# Nanobody design against a Butyrivibrio DUF5082 domain-containing protein

Target sequence: MGRHSEIHELEREIARCEEELRVLDSKERIIRRLQAEIADEVETPVKSYDMTLADGFRGTLESNAEDMKSQIYSETRRAQDHTSEFLSDMARARERIREHIEKCQRRIDHLWAEIEAESRNNAM

Starting nanobody: DVQLQASGGGSVQAGGSLRLSCVASQNIDSFYKMGWYRQVPGSQRERVALIGKAYELYAGSVEGRFTISRDNAKNSIYLQMNNLKPEDSAVYYCRAGGHYQYWGQGTQVTVSS

Co-folded model of the target and the binder:
Amino acid sequence: MGRHSEIHELEREIARCEEELRVLDSKERIIRRLQAEIADEVETPVKSYDMTLADGFRGTLESNAEDMKSQIYSETRRAQDHTSEFLSDMARARERIREHIEKCQRRIDHLWAEIEAESRNNAM
Amino acid sequence: DVQLQASGGGSVQAGGSLRLSCVASQNIDSFYKMGWYRQVPGSQRERVALIGKAYELYAGSVEGRFTISRDNAKNSIYLQMNNLKPEDSAVYYCRAGGHYQYWGQGTQVTVSS
Repeated sequence: MGRHSEIHELEREIARCEEELRVLDSKERIIRRLQAEIADEVETPVKSYDMTLADGFRGTLESNAEDMKSQIYSETRRAQDHTSEFLSDMARARERIREHIEKCQRRIDHLWAEIEAESRNNAM
Repeated sequence: DVQLQASGGGSVQAGGSLRLSCVASQNIDSFYKMGWYRQVPGSQRERVALIGKAYELYAGSVEGRFTISRDNAKNSIYLQMNNLKPEDSAVYYCRAGGHYQYWGQGTQVTVSS
């Protein structure tokens, strides 16, 4: 593969990587917004739930309702923790893509240096 | 053809700051990659920073101290250089274009100890 052709391929690779970064950035914004909505719309209403029933069932139903509230809160927290881990994975993926862009650019820089050196050596 | 005009160089003491500017003669919205290079006499030009649409790259020796940015409304890119060191002394060049083929004139940066 000629040096100019390799440079063009590397530039196309960088462009593809840049599009991947744009997609990851867009998805991160959506996920962070949804995470905030879940905190506001699930955790807060669960704490405010009030259960009023007839005397004969009050003790047992109140205990079951408290168990349900506790389980909803625990499952919501577990889901939010998994989402945070996913966001961390996305950050690592973003860094790997940036490192690949840098590697491609270093190769491009090297190829241009070789082209320029050959032009000087071949000067007439 | 695109002309690139670099400016903002000068002399500062170590630890000081400078801001370089590079103005293009045409709209830079179509330029997906622009950058800054530097050269000391007797050496090859070295890449200092690049800016794409979704990424920025820095040479390891300047990371955390230099910031590249772009302002499409002014057809300009900038290099904010903080905590300058004597080894940052060089002629700085901007580079851009639809195929990244144009070079600006250099601007001298001199950092004294």

The site lay on the target's helices, where acidic residues such as Glu11, Glu18 and Asp109 bordered the hydrophobic Ile14, Leu21 and Ile101, with Gln105 and Trp112 further along. The starting nanobody placed CDR2 over the isoleucines and Glu18, CDR1 against Glu11, and its framework against Asp109. Numbering runs sequentially along each chain and follows no antibody scheme.

All structures and binding effects here were predicted by computer, and none was measured in a laboratory. Each design was built on the baseline, the best design up to that point, and compared with it.

## CDR2 and the face around target Ile101

The first design put threonine in place of Lys33, arginine in place of Leu57 and isoleucine in place of Arg95, and it ranked far worse. No reliable binding pose emerged. Lys33 had formed a salt bridge with target Glu11, which threonine cannot do, and Leu57 had rested on target Ile101, Glu102 and Gln105. Arg95 had only grazed target Trp112. No single substitution could be blamed.

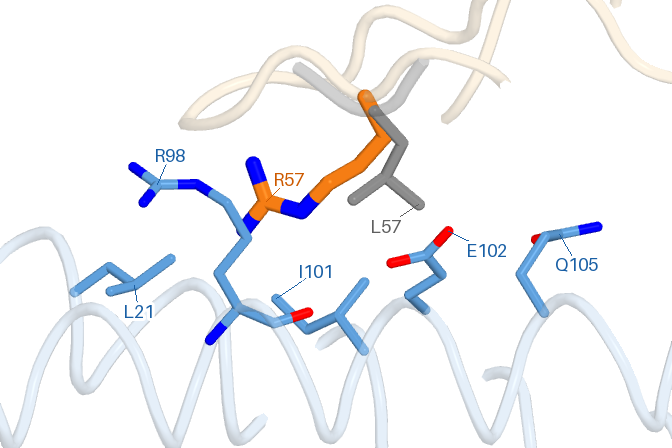
Arginine in place of binder Leu57, laid onto the baseline pose near target Ile101, Glu102 and Gln105, with the old side chain gray, the new one orange and the target's residues blue. Here and below, any dashes link polar atoms that lie close in one sampled model; the text follows the consensus of the predictions, so the two can differ.

Threonine in place of Gly52, together with asparagine in place of Leu57, also ranked far worse and left the pose uncertain. The pair added bulk where glycine had just brushed target Glu18 and set a polar amide where leucine had covered target Ile101. Either could have disturbed the fit.

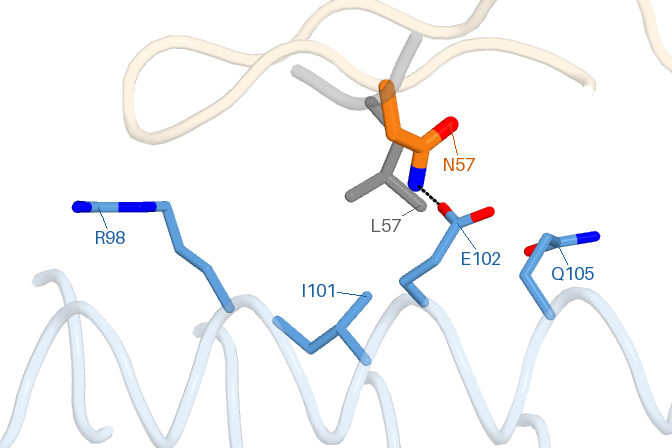
Asparagine in place of binder Leu57, near target Arg98, Ile101, Glu102 and Gln105.

With arginine in place of Gly52, glutamine in place of Tyr55 and valine in place of Arg95, the design ranked far worse. The complex could not be modelled with confidence. The Tyr55 ring had lain across target Ile14, Glu18 and Ile101, a surface that flexible, polar glutamine would probably cover poorly, although the other substitutions may also have mattered.

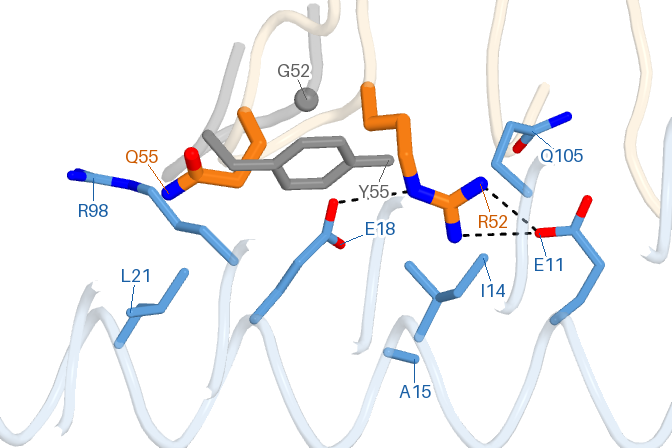
Glutamine in place of binder Tyr55 and arginine in place of Gly52, near target Ile14, Glu18 and Leu21.

The next design carried leucine in place of Lys53, histidine in place of Tyr55 and lysine in place of Glu56. It ranked far worse, with no dependable pose. Lys53 had hydrogen-bonded to target Glu18 through its backbone, and Glu56 had hardly reached target Arg98. The smaller, more polar ring at 55 was a plausible cause, but was not tested alone.

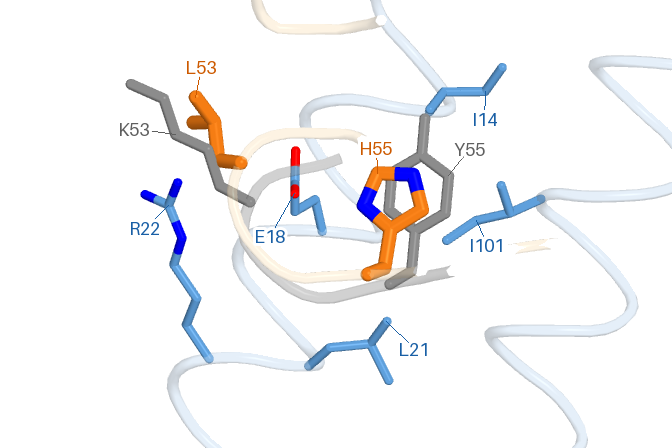
Histidine in place of binder Tyr55 and leucine in place of Lys53, laid onto the baseline pose near target Ile14, Glu18 and Ile101.

Arginine in place of Lys53 ranked about level with the baseline and was not kept. The hydrogen bond to target Glu18 survived, as expected for a main-chain contact, and the positive charge was preserved. Elsewhere, binder Arg47 no longer sat close to the like-charged target Arg106, without evident benefit.

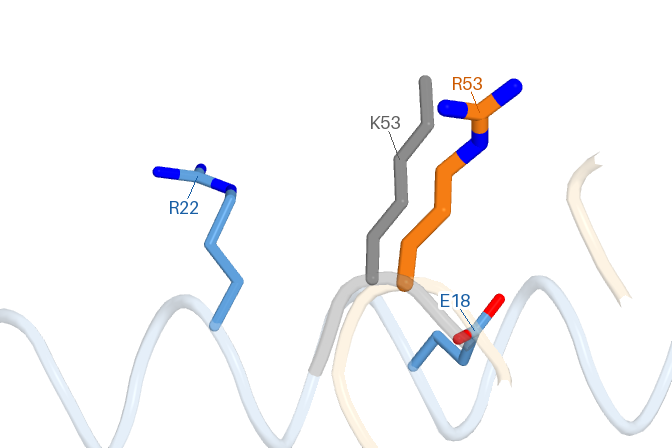
Arginine in place of binder Lys53, near target Glu18 and Arg22.

On its own, leucine in place of Gly52 ranked far worse. No convincing pose remained, even though the glycine had made little contact with target Glu18. Together with the threonine and arginine designs, this suggested that the position had no room for a large side chain, or that the loop needed glycine's backbone freedom.

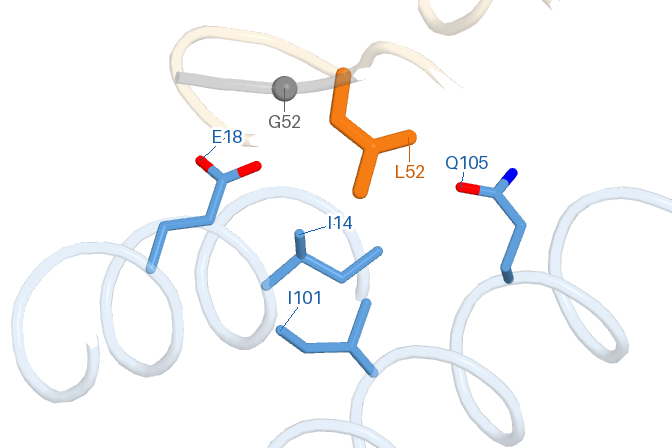
Leucine in place of binder Gly52, near target Ile14, Glu18, Ile101 and Gln105.

## The surfaces around target Glu18 and Trp112

Phenylalanine in place of Tyr55, with leucine in place of Gln101 in CDR3, ranked better and became the baseline. Phenylalanine kept the ring's contacts with target Ile14, Glu18 and Ile101, so the hydroxyl appeared dispensable. Where the glutamine had made no lasting contact, binder Leu101 settled against target Trp112, Ile115 and Glu116. Binder Arg47 also lost its proximity to target Arg106. The added hydrophobic packing was a likely contributor, though the two substitutions were not separated.

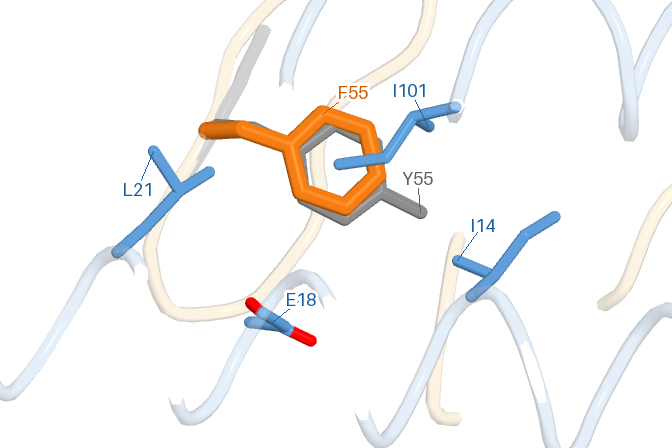
Phenylalanine in place of binder Tyr55, near target Ile14, Glu18, Leu21 and Ile101.

Tyrosine in place of Ala54 ranked better still and was carried forward. Alanine had touched only target Glu18. Tyrosine kept that packing and the backbone hydrogen bond while extending to target Leu21 and Arg22. A broad ring can lie against both a leucine and the long side chain of an arginine, which probably explained the gain.

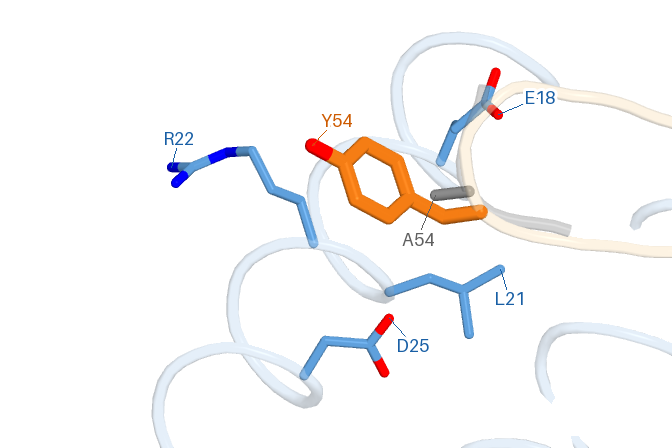
Tyrosine in place of binder Ala54, near target Glu18, Leu21, Arg22 and Asp25.

A design with isoleucine in place of Lys33 and methionine in place of Phe55 ranked far worse. Its pose was unreliable. It gave up both the charge that had paired with target Glu11 and the flat ring that had covered target Ile14, Glu18, Leu21 and Ile101. Methionine is hydrophobic too, but its own effect could not be judged from this pair.

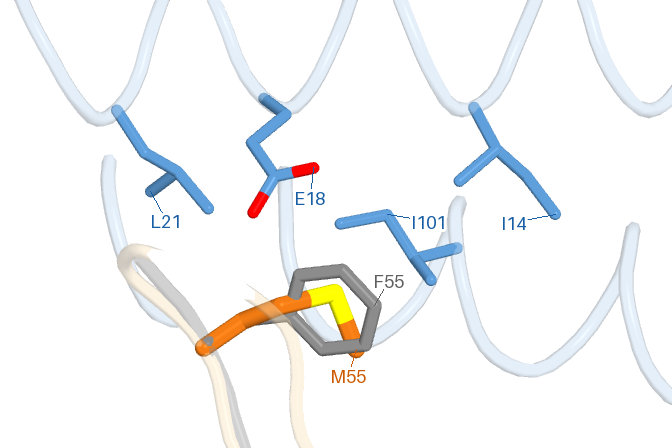
Methionine in place of binder Phe55, laid onto the baseline pose near target Ile14, Glu18, Leu21 and Ile101.

## CDR3 and the edge of CDR2

Isoleucine in place of Gly97 ranked far worse, and no trustworthy pose was found. The glycine had made no consistent contact with the target, so lost contacts did not explain the result. A branched side chain may have fitted badly among its neighbours in this baseline.

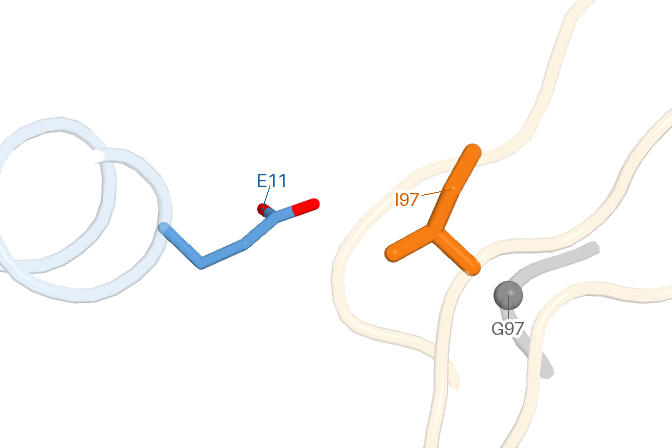
Isoleucine in place of binder Gly97, laid onto the baseline pose near target Glu11.

Asparagine in place of Leu57, this time alone, ranked far worse. The leucine had packed against target Arg98, Ile101 and Glu102, and without it the pose became uncertain. Asparagine is close to leucine in shape but polar, which pointed to a need for nonpolar surface here.

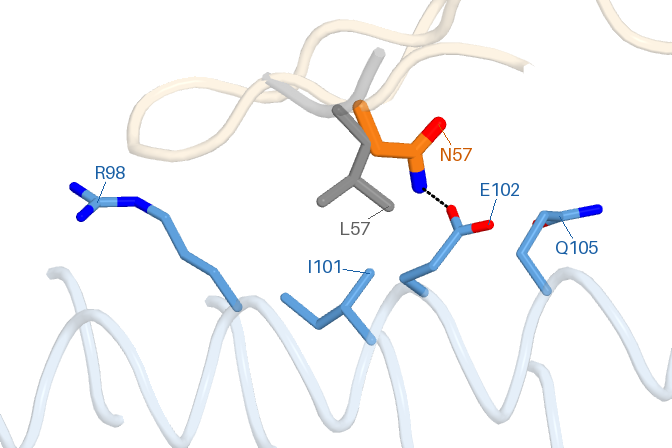
Asparagine in place of binder Leu57, near target Arg98, Ile101, Glu102 and Gln105.

Glycine in place of Tyr100 ranked much the same as the baseline, which kept its tyrosine. The ring had leaned on target Trp112, whereas glycine only skimmed Trp112 and Glu116. Binder Trp103 gained a hydrogen bond to target Glu116, so either that compensated or the ring had contributed little.

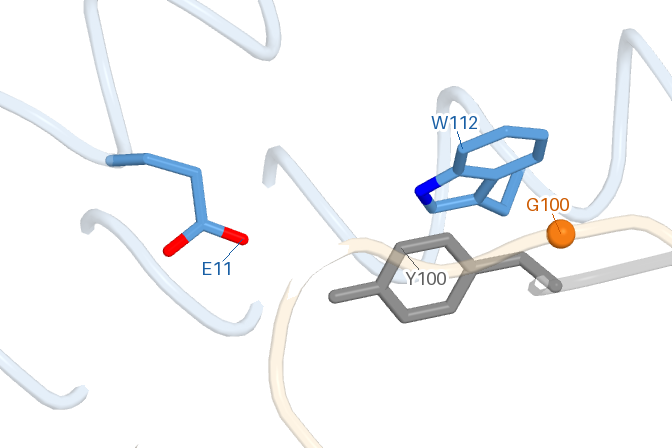
Glycine in place of binder Tyr100, with target Glu11 and Trp112.

## The acidic side chains of the site

Leucine in place of Tyr32, arginine in place of Lys33 and isoleucine in place of Gly97 together ranked better, and all three entered the baseline. Arg33 kept the salt bridge to target Glu11 and added packing on Ile14 and a hydrogen bond to Gln105, as its longer reach would allow. Like the tyrosine before it, Leu32 touched the target only lightly, as did Ile97.

The gain came despite lost contacts between binder Arg45 and target Glu116, binder Phe55 and target Ile14, and binder Tyr100 and target Trp112. Arginine was a plausible source, but was not isolated. Since Ile97 alone had ranked far worse, its effect evidently depended on the accompanying substitutions.

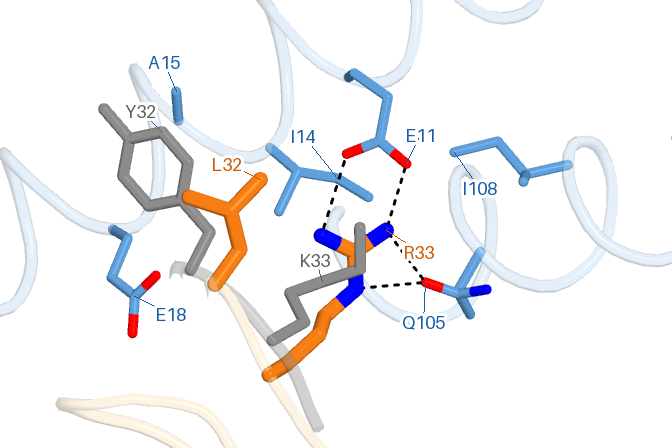
Arginine in place of binder Lys33 and leucine in place of Tyr32, near target Glu11, Ile14, Glu18 and Gln105.

Aspartate in place of Arg95, with isoleucine in place of binder Leu101, ranked far worse and gave no credible pose. In this baseline Arg95 formed a salt bridge with target Asp109, so the reversal would have brought negative charges together. Isoleucine's different branching might also have spoiled the packing on target Trp112.

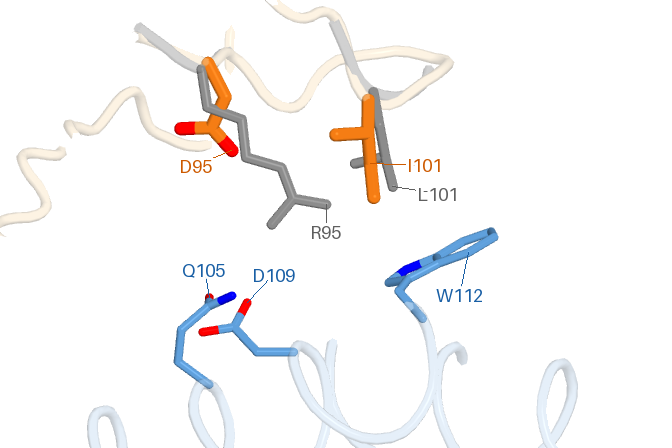
Aspartate in place of binder Arg95 and isoleucine in place of Leu101, laid onto the baseline pose near target Gln105, Asp109 and Trp112.

The combination of asparagine in place of Leu32, leucine in place of Arg33 and lysine in place of Ile97 ranked roughly even and was not adopted. Asn32 remained peripheral, and Leu33 kept only faint contact with target Gln105, but Lys97 took over the salt bridge to target Glu11. Binder Phe55 regained target Ile14, while binder Arg95 lost its bridge to target Asp109. It appeared that either loop could supply the charge for Glu11.

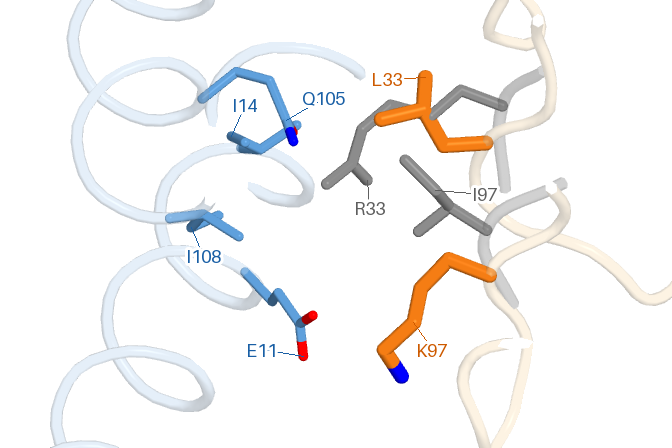
Leucine in place of binder Arg33 and lysine in place of Ile97, near target Glu11, Ile14 and Gln105.

Serine in place of Tyr54 ranked worse. It retained the backbone hydrogen bond and packing at target Glu18 but no longer reached target Arg22, and new packing of binder Lys53 on Glu18 did not make up the difference. As with alanine, a small side chain seemed to leave useful surface uncovered.

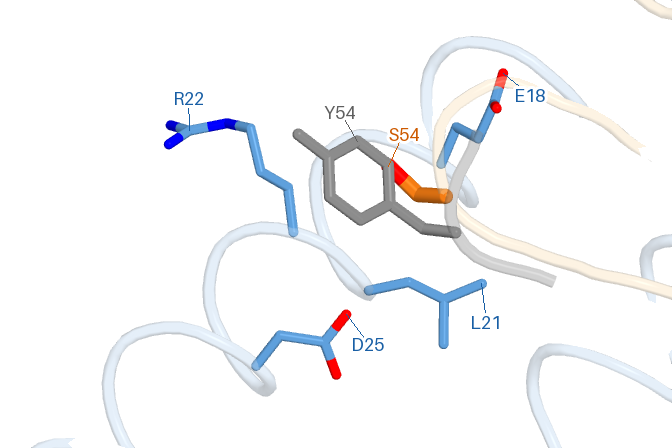
Serine in place of binder Tyr54, near target Glu18, Leu21, Arg22 and Asp25.

Glutamate in place of Arg33, threonine in place of Tyr54 and histidine in place of Phe55 ranked far worse. No well-defined pose was obtained. The design turned a positive charge beside target Glu11 into a negative one, removed the ring that reached target Arg22, and put a polar ring against target Leu21 and Ile101. Any of these could have contributed.

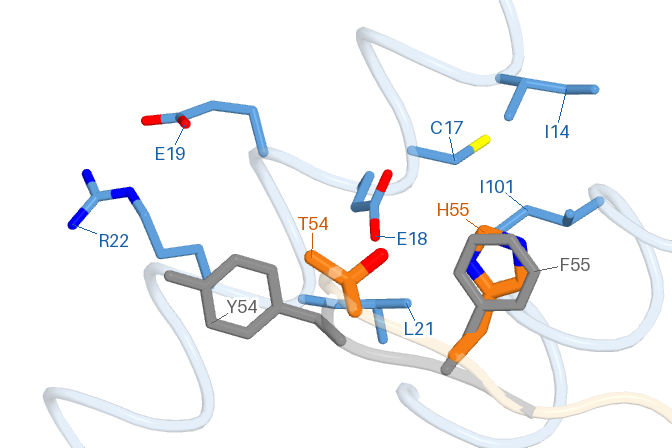
Histidine in place of binder Phe55 and threonine in place of Tyr54, laid onto the baseline pose near target Glu18, Leu21, Arg22 and Ile101.

## The whole interface

The best design overall differed from the start by Leu32, Arg33, Tyr54, Phe55, Ile97 and Leu101. It ranked far better than the starting nanobody, and its interface was predicted with confidence.

Final nanobody: DVQLQASGGGSVQAGGSLRLSCVASQNIDSFLRMGWYRQVPGSQRERVALIGKYFELYAGSVEGRFTISRDNAKNSIYLQMNNLKPEDSAVYYCRAIGHYLYWGQGTQVTVSS

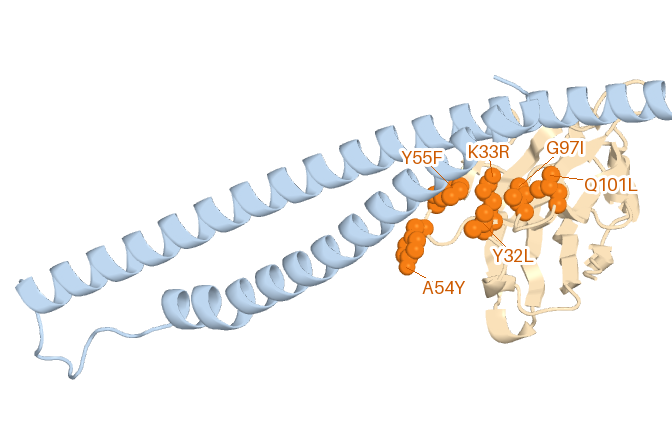
The final complex, with the target pale blue, the binder pale orange and the side chains that differ from the start as orange spheres.

The predictions favored a CDR2 that covered the target's exposed hydrophobic surface: tyrosine at 54 reaching Arg22, phenylalanine or tyrosine at 55 over Ile101, and leucine at 57 beside Arg98 and Glu102. Glycine stayed at 52, and the backbone at 53 and 54 hydrogen-bonded to target Glu18. Binder Leu101 added packing on target Trp112, while binder positions 53 and 100 tolerated the single substitutions tried.

Around that core, the predictions favored positive charges facing the target's acids. Target Glu11 was paired from binder position 33 or 97, and target Asp109 by binder Arg47 and Arg95, with Arg47 also reaching target Glu102. Framework Tyr37 hydrogen-bonded to target Asp109, and Leu50 packed on target Gln105.

The clearest things to avoid were bulk at 52, a polar residue at 57, a small one at 54, and isoleucine at 97 without accompanying changes. Replacing the ring at 55 with glutamine, histidine or methionine, or placing an acid at 33 or 95, also looked unfavorable, although that evidence came only from combined substitutions.